Mutating a nanobody against a Paraburkholderia BON domain protein

The starting design is a nanobody that lays its CDR3 loop along a strand of its target, a BON domain-containing protein from Paraburkholderia, while its framework rests against a neighboring helix. All structures and outcomes described here are computed predictions, and none comes from an assay.

Target sequence: MTASSAKTIKAYNRKLRRDVLQALAKSHQLDSQQTISVRVSGGAVTLTGWVSSADQVDKAGAIAQSVPGVKSVNNKIGVSIPR

Starting nanobody: QVQLVESGGGLVQAGGSLRLSCAVSGRLSSDSWVGWFRQAPGKEREFVATISWSGGETLYADSVKGRFTISRDTAKNMVFLQMNSLKIEDTALYYCAVLRIDPRGDHLRIRGLGYWGQGTQVTVSS

The two are predicted to dock like this:
């Protein structure tokens, strides 16, 4: 892998990360969008952070999977419930 | 590596009682919690109750406080949900799960929700 190829891979990962974040932010099914973090490596997406219900964990995973270029989703989002 | 199997669901009259069981296969760490969630048709899956494996500390959703009791038997590697004074609104598919819980502060924070089994159905009739 050349230095130019490494730069292209990094740019690809940054674009995919932004696309996933944008898809999550546009969804009306999620109420804690600013607390979801996205990490991308080679089409593999990892989600972390917090949502308000267990179904939103699944919804966030499905949204991320729907983004073109995403090959897999490792969904590590947790649920945060007010007390 | 840890597997959970729910059982004990069924049809029960409003006002009645039912006891759900969660059989845990494999080892739970001392900082694990086991909890119950439920999902009624057309609704989001919601937290019901959870118990600390090592310490036996319990937490309940407001909607079930005073009616449901979670317990554990560490010798049998089981968790139970005793449901009393059942209401039609308790009708749901009930799931157990191994959880990572941070109970501090003004939020209950729950991780470990990546897998859902088949659950056990509870149907409360009038």
């Amino acid at each position: 892998m050349t230095a130019s190829s490494a730069k292209t891979i990094k740019a690809y990962n940054r674009k995919l990360r932004r696309d996933v974040l944008q898809a999550l932010a546009k969804s009306h099914q999620l109420d804690s969008q600013q607390t979801i973090s996205v990490r991308v490596s080679g089409g593999a997406v990892t989600l972390t952070g917090w949502v308000s219900s267990a179904d939103q964990v699944d919804k966030a995973g499905a949204i991320a999977q729907s983004v073109p270029g995403v090959k897999s989703v490792n969904n590590k989002i947790g649920v945060s419930i007010p007390r | 590596q840890v597997q959970l199997v729910e059982s004990g669901g069924g049809l029960v009259q409003a006002g009645g009682s039912l006891r759900l069981s969660c059989a845990v296969s494999g080892r739970l760490s001392s900082d694990s919690w086991v909890g119950w969630f439920r999902q009624a048709p057309g609704k989001e899956r919601e937290f019901v109750a959870t118990i600390s494996w090592s310490g036996g500390e319990t937490l309940y959703a407001d909607s079930v406080k005073g009616r449901f009791t979670i317990s554990r038997d560490t010798a049998k590697n089981m968790v139970f949900l005793q449901m009393n004074s059942l209401k039609i609104e308790d009708t749901a598919l009930y799931y157990c799960a191994v959880l990572r819980i941070d109970p501090r502060g003004d939020h209950l924070r729950i991780r470990g929700l990546g897998y859902w089994g088949q659950g056990t159905q509870v149907t409360v009739s009038s």

Residues are numbered sequentially along each chain, not by an antibody scheme. In CDR3, Asp106, Leu108 and Ile110 form backbone hydrogen bonds with the target's Arg83, Ile81 and Val79, much as strands pair in a sheet. Between them, the nanobody's His107 lies against target residues Ser80 to Pro82, and its Arg109 and Arg111 lean on the target's Trp50. In the framework, Glu44 and Arg45 form salt bridges with the target's Lys59 and Asp55, respectively. Each mutant is compared with the parent, meaning the best design so far, and replaces it only by ranking higher.

The first mutant, L108D, is predicted to be strongly deleterious. Leu108 pairs through its backbone with the target's Ile81, but with aspartate there the nanobody cannot be placed reliably. Aspartate is a poor strand former, and its charge is probably unwelcome beside a nonpolar residue.

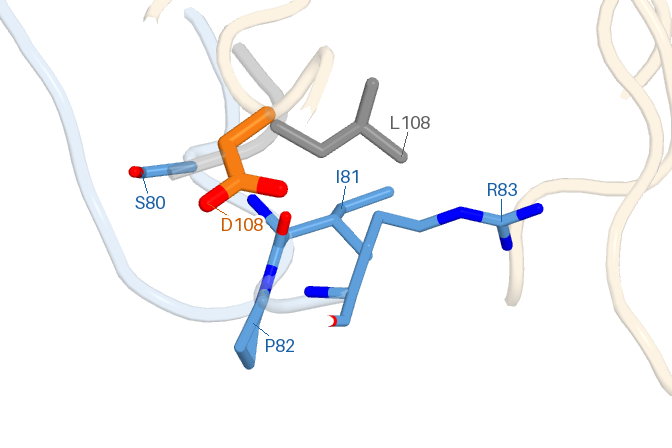
L108D near target residues Ser80 to Arg83, with the old side chain gray, the new one orange and the target's residues blue. In every panel, a dashed line is a polar contact in that particular model; the text follows the consensus of the predictions, so the two can differ.

The double mutant P103L/G105P ranks higher and becomes the parent. Pro103 made a backbone hydrogen bond to the target's Arg83, whereas Leu103 only grazes it, as does position 105 both before and after. These contacts do not explain the gain. Moving the proline may help shape the loop, but neither mutation can be credited alone.

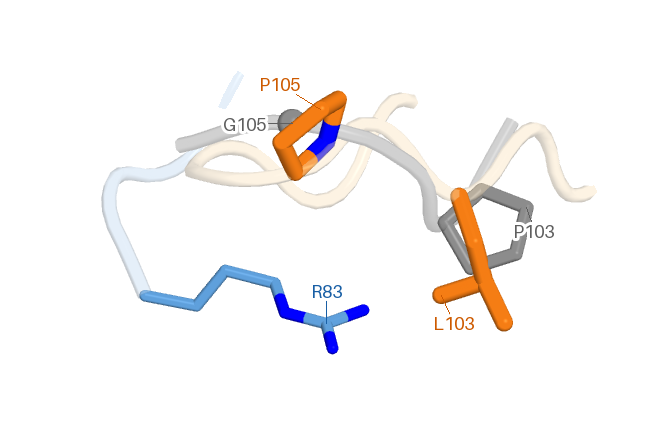
P103L and G105P with the target's Arg83.

R109F is computed to be unfavorable. Phenylalanine still lies against the target's Trp50 and Ser80, but it cannot make arginine's hydrogen bond to Ser80. Elsewhere, the nanobody's Arg45 gains a salt bridge to the target's Asp58, while its Leu113 loses contact with the target's Ala54. An aromatic ring seems an incomplete substitute for a long side chain with a polar tip.

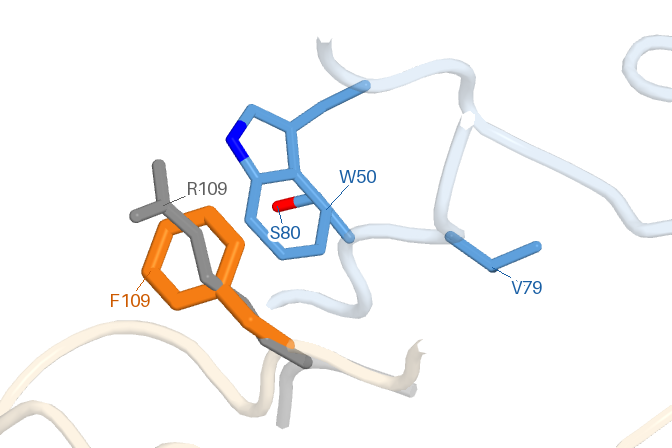
R109F with the target's Trp50, Val79 and Ser80.

With L108I and R109Y together, the mutant ranks lower. Ile108 keeps the backbone bond to the target's Ile81 and adds contact with its Arg83. Tyr109 retains the target's Trp50 but gives up both packing and hydrogen bonding with Ser80. The resemblance to R109F points toward the tyrosine, although the pair does not isolate it.

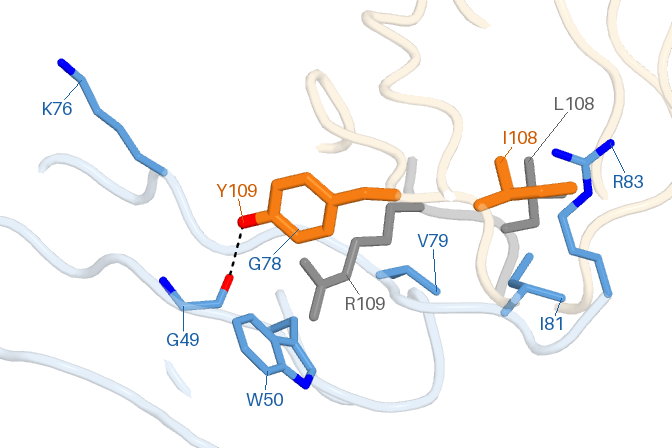
L108I and R109Y among target residues including Trp50, Val79, Ile81 and Arg83.

I110N is predicted to destabilize the complex. The backbone bond from Ile110 to the target's Val79 disappears, and the nanobody adopts a different pose in which Asn110 merely brushes the target's Thr35, Gly49 and Trp50. Any residue but proline offers the same backbone groups, so the isoleucine side chain probably helps hold them in position.

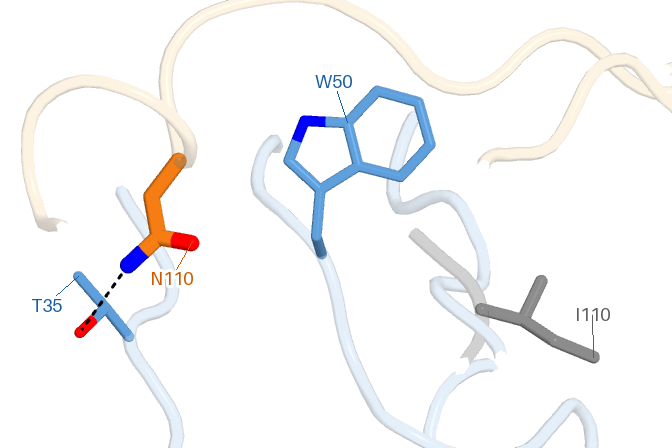
I110N with the target's Thr35 and Trp50, the old nanobody laid onto the new pose.

Combining L108I with G114E is predicted to be beneficial, and both mutations are carried forward. Ile108 again adds contact with the target's Arg83 while staying paired with Ile81, and its branched side chain is of a kind that favors strands. Position 114 has no persistent target contact as either glycine or glutamate. In the framework, Arg45 now presses against the target's Asp55 and forms a salt bridge with Asp58. Isoleucine has the more visible role, but an indirect contribution from glutamate remains possible.

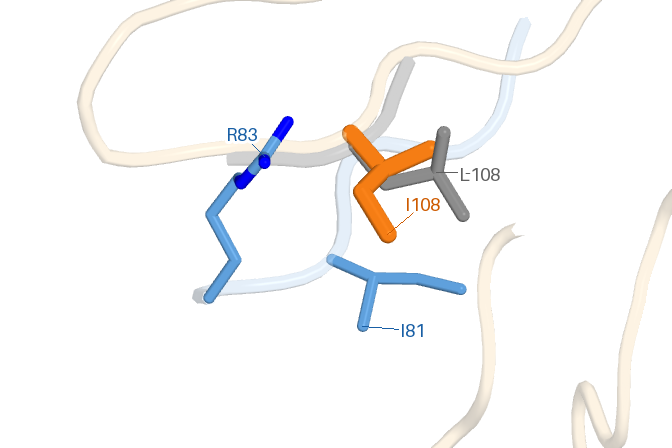
L108I with the target's Ile81 and Arg83.

The mutant I108L/R109F ranks below this parent. The restored Leu108 keeps its backbone bond but packs against the target's Ile81 instead of Arg83. Phe109 touches the target's Trp50 and Ser80, where the parent's arginine rests only on Trp50, yet the nanobody's Leu113 again loses the target's Ala54. Added packing at one position need not improve the whole interface.

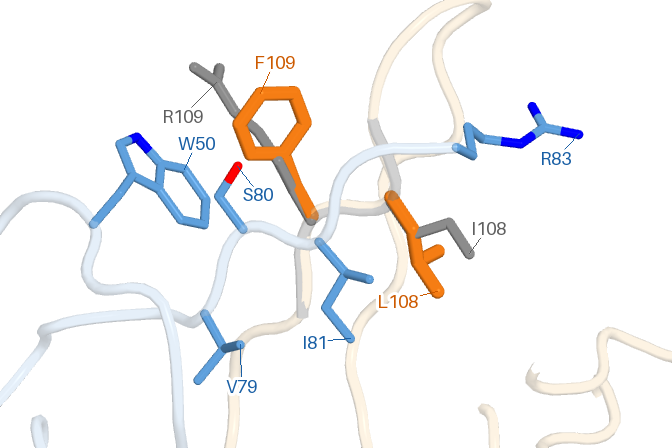
I108L and R109F with the target's Trp50 and residues Val79, Ser80, Ile81 and Arg83.

For H107I, the computed effect is unfavorable. In this parent, His107 only skims target residues Ser80 to Arg83, whereas isoleucine settles against Ser80. The contacts offer no clear reason for the decline, though a flat, polar ring may suit this site better than an aliphatic group.

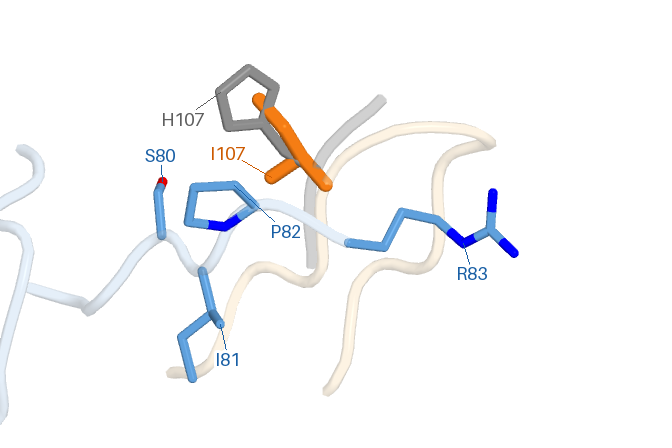
H107I alongside target residues Ser80 to Arg83.

I110S is predicted to destabilize the complex severely. Ile110 pairs with the target's Val79, but the serine mutant has no dependable placement. As with asparagine, a polar replacement probably removes nonpolar bulk that supports this end of the paired strand.

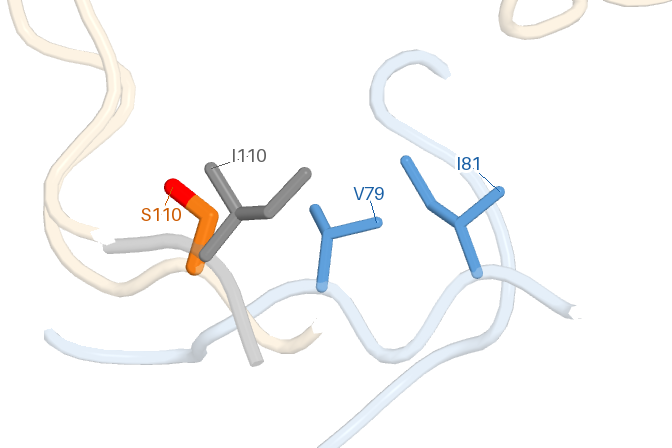
I110S with the target's Val79 and Ile81.

The pair I108M/R111I ranks far lower. Met108 keeps the backbone bond but trades contact with the target's Arg83 for Ile81, and Ile111 touches the target's Trp50 as arginine did. The nanobody's Ile110 gains packing against the target's Val79, but its Leu113 loses that residue, and both Leu113 and Arg45 lose the target's Ala54. The cost may lie in this wider loosening, which cannot be assigned to either mutation.

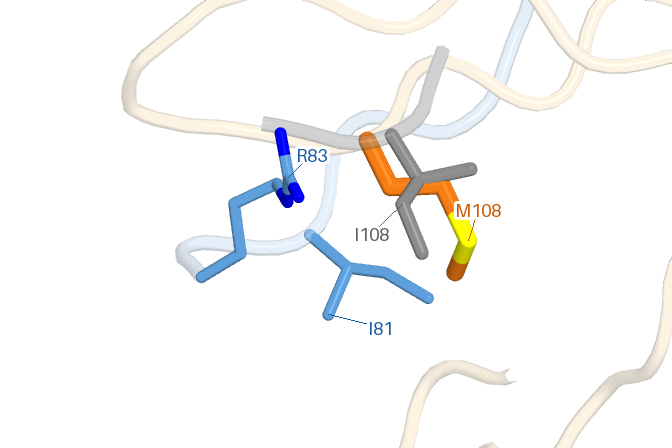
I108M with the target's Ile81 and Arg83.

D106Q with H107L is predicted to be deleterious. Little changes locally: Gln106 preserves the backbone bond to the target's Arg83, and Leu107 touches target residues Ser80 to Arg83 as lightly as histidine did. Farther away, the nanobody's Arg45 loses its packing against the target's Asp55 and its salt bridge to Asp58. Mutations in the loop may therefore affect how the framework sits.

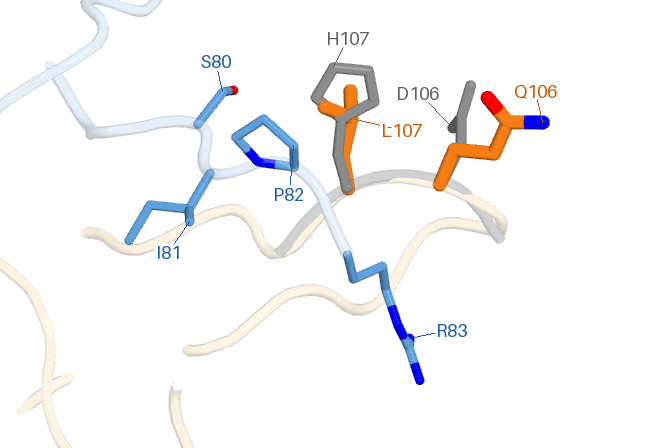
D106Q and H107L alongside target residues Ser80 to Arg83.

The mutant R109Q/I110P is computed to be highly unfavorable. In the parent these positions contact the target's Trp50 and Val79, respectively, but the mutant yields no trustworthy pose. Proline lacks the amide hydrogen used in strand pairing, making it a likely cause, although glutamine may contribute.

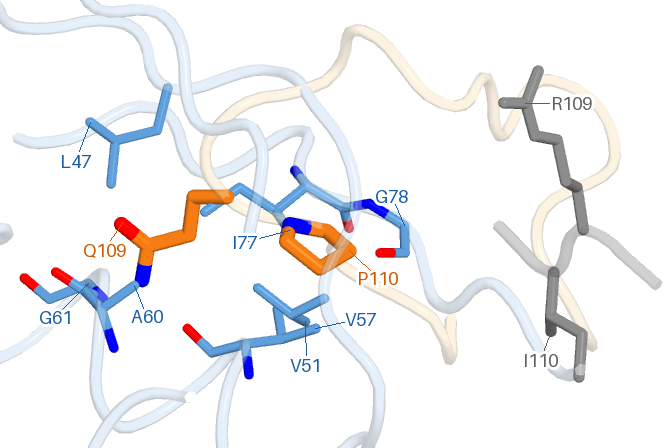
R109Q and I110P laid onto the earlier design's pose, with target residues including Val51, Ile77 and Gly78.

D106I together with I110L ranks far below the parent. The original residues make backbone bonds to the target's Arg83 and Val79, at opposite ends of the paired stretch, and with both replaced the docking becomes uncertain. Leucine is as nonpolar as isoleucine but branches differently, so shape may matter at 110, though the loss of Asp106 could also be responsible.

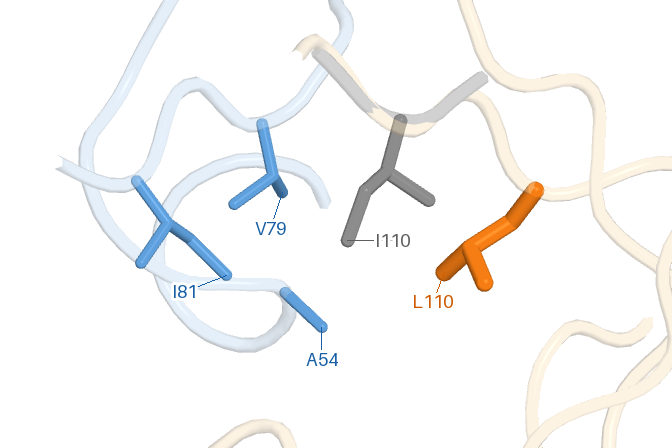
I110L laid onto the earlier design's pose, with the target's Ala54, Val79 and Ile81.

For L103F/I110V, the prediction is a large destabilization. Phe103 grazes the target's Arg83 just as leucine did, and Val110 keeps the backbone bond to the target's Val79. The nanobody's Ile108 gains contact with the target's Ile81, while its Arg45 stops packing against the target's Asp55. These small shifts do not account for so large an effect. Valine may be too short, or phenylalanine may disturb the loop.

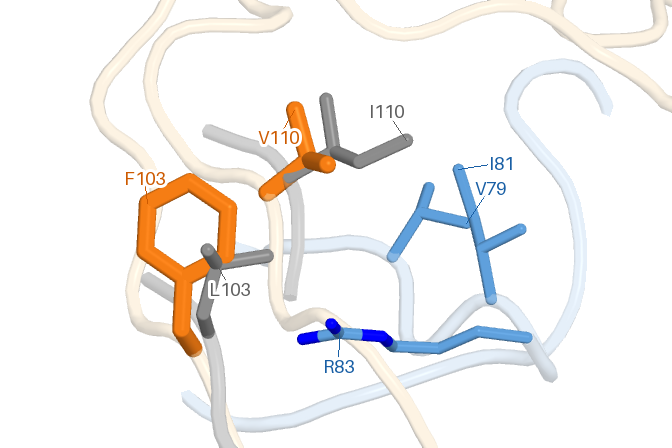
L103F and I110V with the target's Val79, Ile81 and Arg83.

R104S is predicted to stabilize the complex, and this mutant becomes the parent. Arg104 made only glancing contact with the target's Arg83, whereas Ser104 forms a backbone hydrogen bond to it. Removing a bulky positive side chain near another arginine plausibly lets the loop settle. The nanobody's His107 and Arg109 regain packing and a hydrogen bond, respectively, with the target's Ser80. Its Glu44 adds a hydrogen bond to the target's Gln56, although its Leu113 loses the target's Val79.

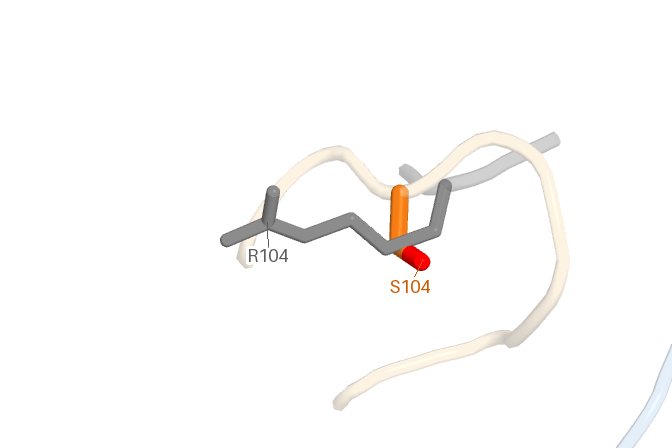
R104S, with no target residue close enough to be drawn.

The combination I108Q/R111L is predicted to be severely deleterious. The parent's Ile108 engages the target's Ile81 and Arg83, and its Arg111 rests on the target's Trp50, but no reliable arrangement emerges for the mutant. A polar residue at 108 recalls L108D, while the loss of Arg111 recalls I108M/R111I, so either mutation could be at fault.

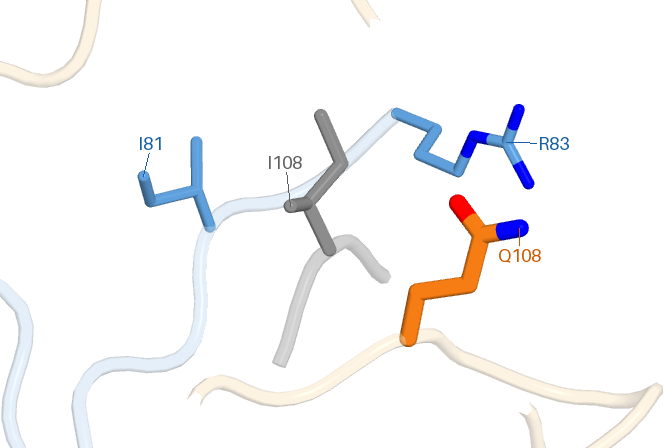
I108Q laid onto the earlier design's pose, with the target's Ile81 and Arg83.

H107G with I108L ranks much lower. His107 covered target residues Ser80 to Pro82, whereas glycine scarcely reaches Ile81 and Arg83, and Leu108 again packs against the target's Ile81 rather than Arg83. The nanobody's Leu113 recovers the target's Val79, but its Ser104 and Glu44 lose their hydrogen bonds to the target's Arg83 and Gln56, and its Arg45 packs less against the target's Asp55. Glycine's flexibility and the altered packing at 108 may both loosen the loop.

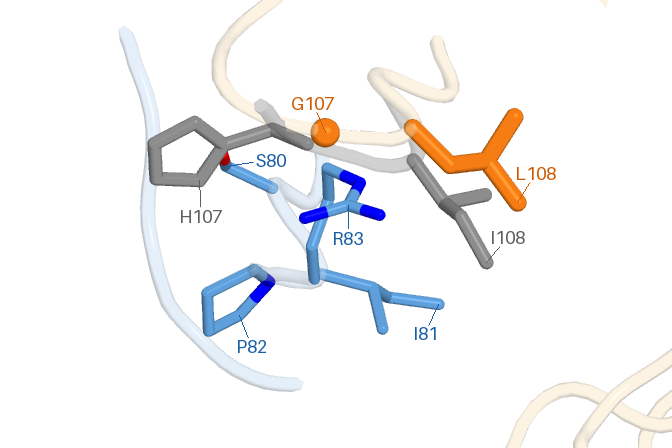
H107G and I108L alongside target residues Ser80 to Arg83.

The best design overall is thus the R104S mutant, which also carries P103L, G105P, L108I and G114E. It ranks far higher than the starting nanobody, and its interface is predicted with moderate confidence.

Final nanobody: QVQLVESGGGLVQAGGSLRLSCAVSGRLSSDSWVGWFRQAPGKEREFVATISWSGGETLYADSVKGRFTISRDTAKNMVFLQMNSLKIEDTALYYCAVLRIDLSPDHIRIRGLEYWGQGTQVTVSS

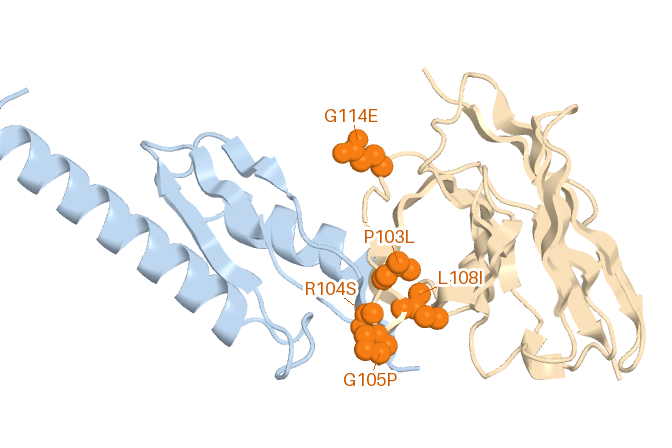
The final complex, with the target pale blue, the nanobody pale orange and the side chains that differ from the start as orange spheres.

For this target, the predictions favor a CDR3 that pairs positions 106, 108 and 110 with the backbone of the target's Arg83, Ile81 and Val79. Position 110 does best as isoleucine, since every mutant altering it ranks lower. Position 108 favors a nonpolar side chain, with isoleucine present in the best design. The predictions also favor keeping Asp106, a histidine at 107 over the target's Ser80 to Pro82, and arginines at 109 and 111 against its Trp50, although 106 and 111 are changed only in pairs. Near the target's Arg83, a small neutral serine at 104 is preferred to arginine. The framework's Gln39, Glu44 and Arg45, never mutated here, supply polar and charged partners for the target's helix around Asp55, Asp58 and Lys59.

The predictions disfavor polar residues at 108 or 110, proline or glycine within the paired stretch, aliphatic residues at 107 and aromatic residues at 109. Even a conservative substitution at 110 deserves caution, because keeping the backbone hydrogen bond does not by itself preserve the predicted binding.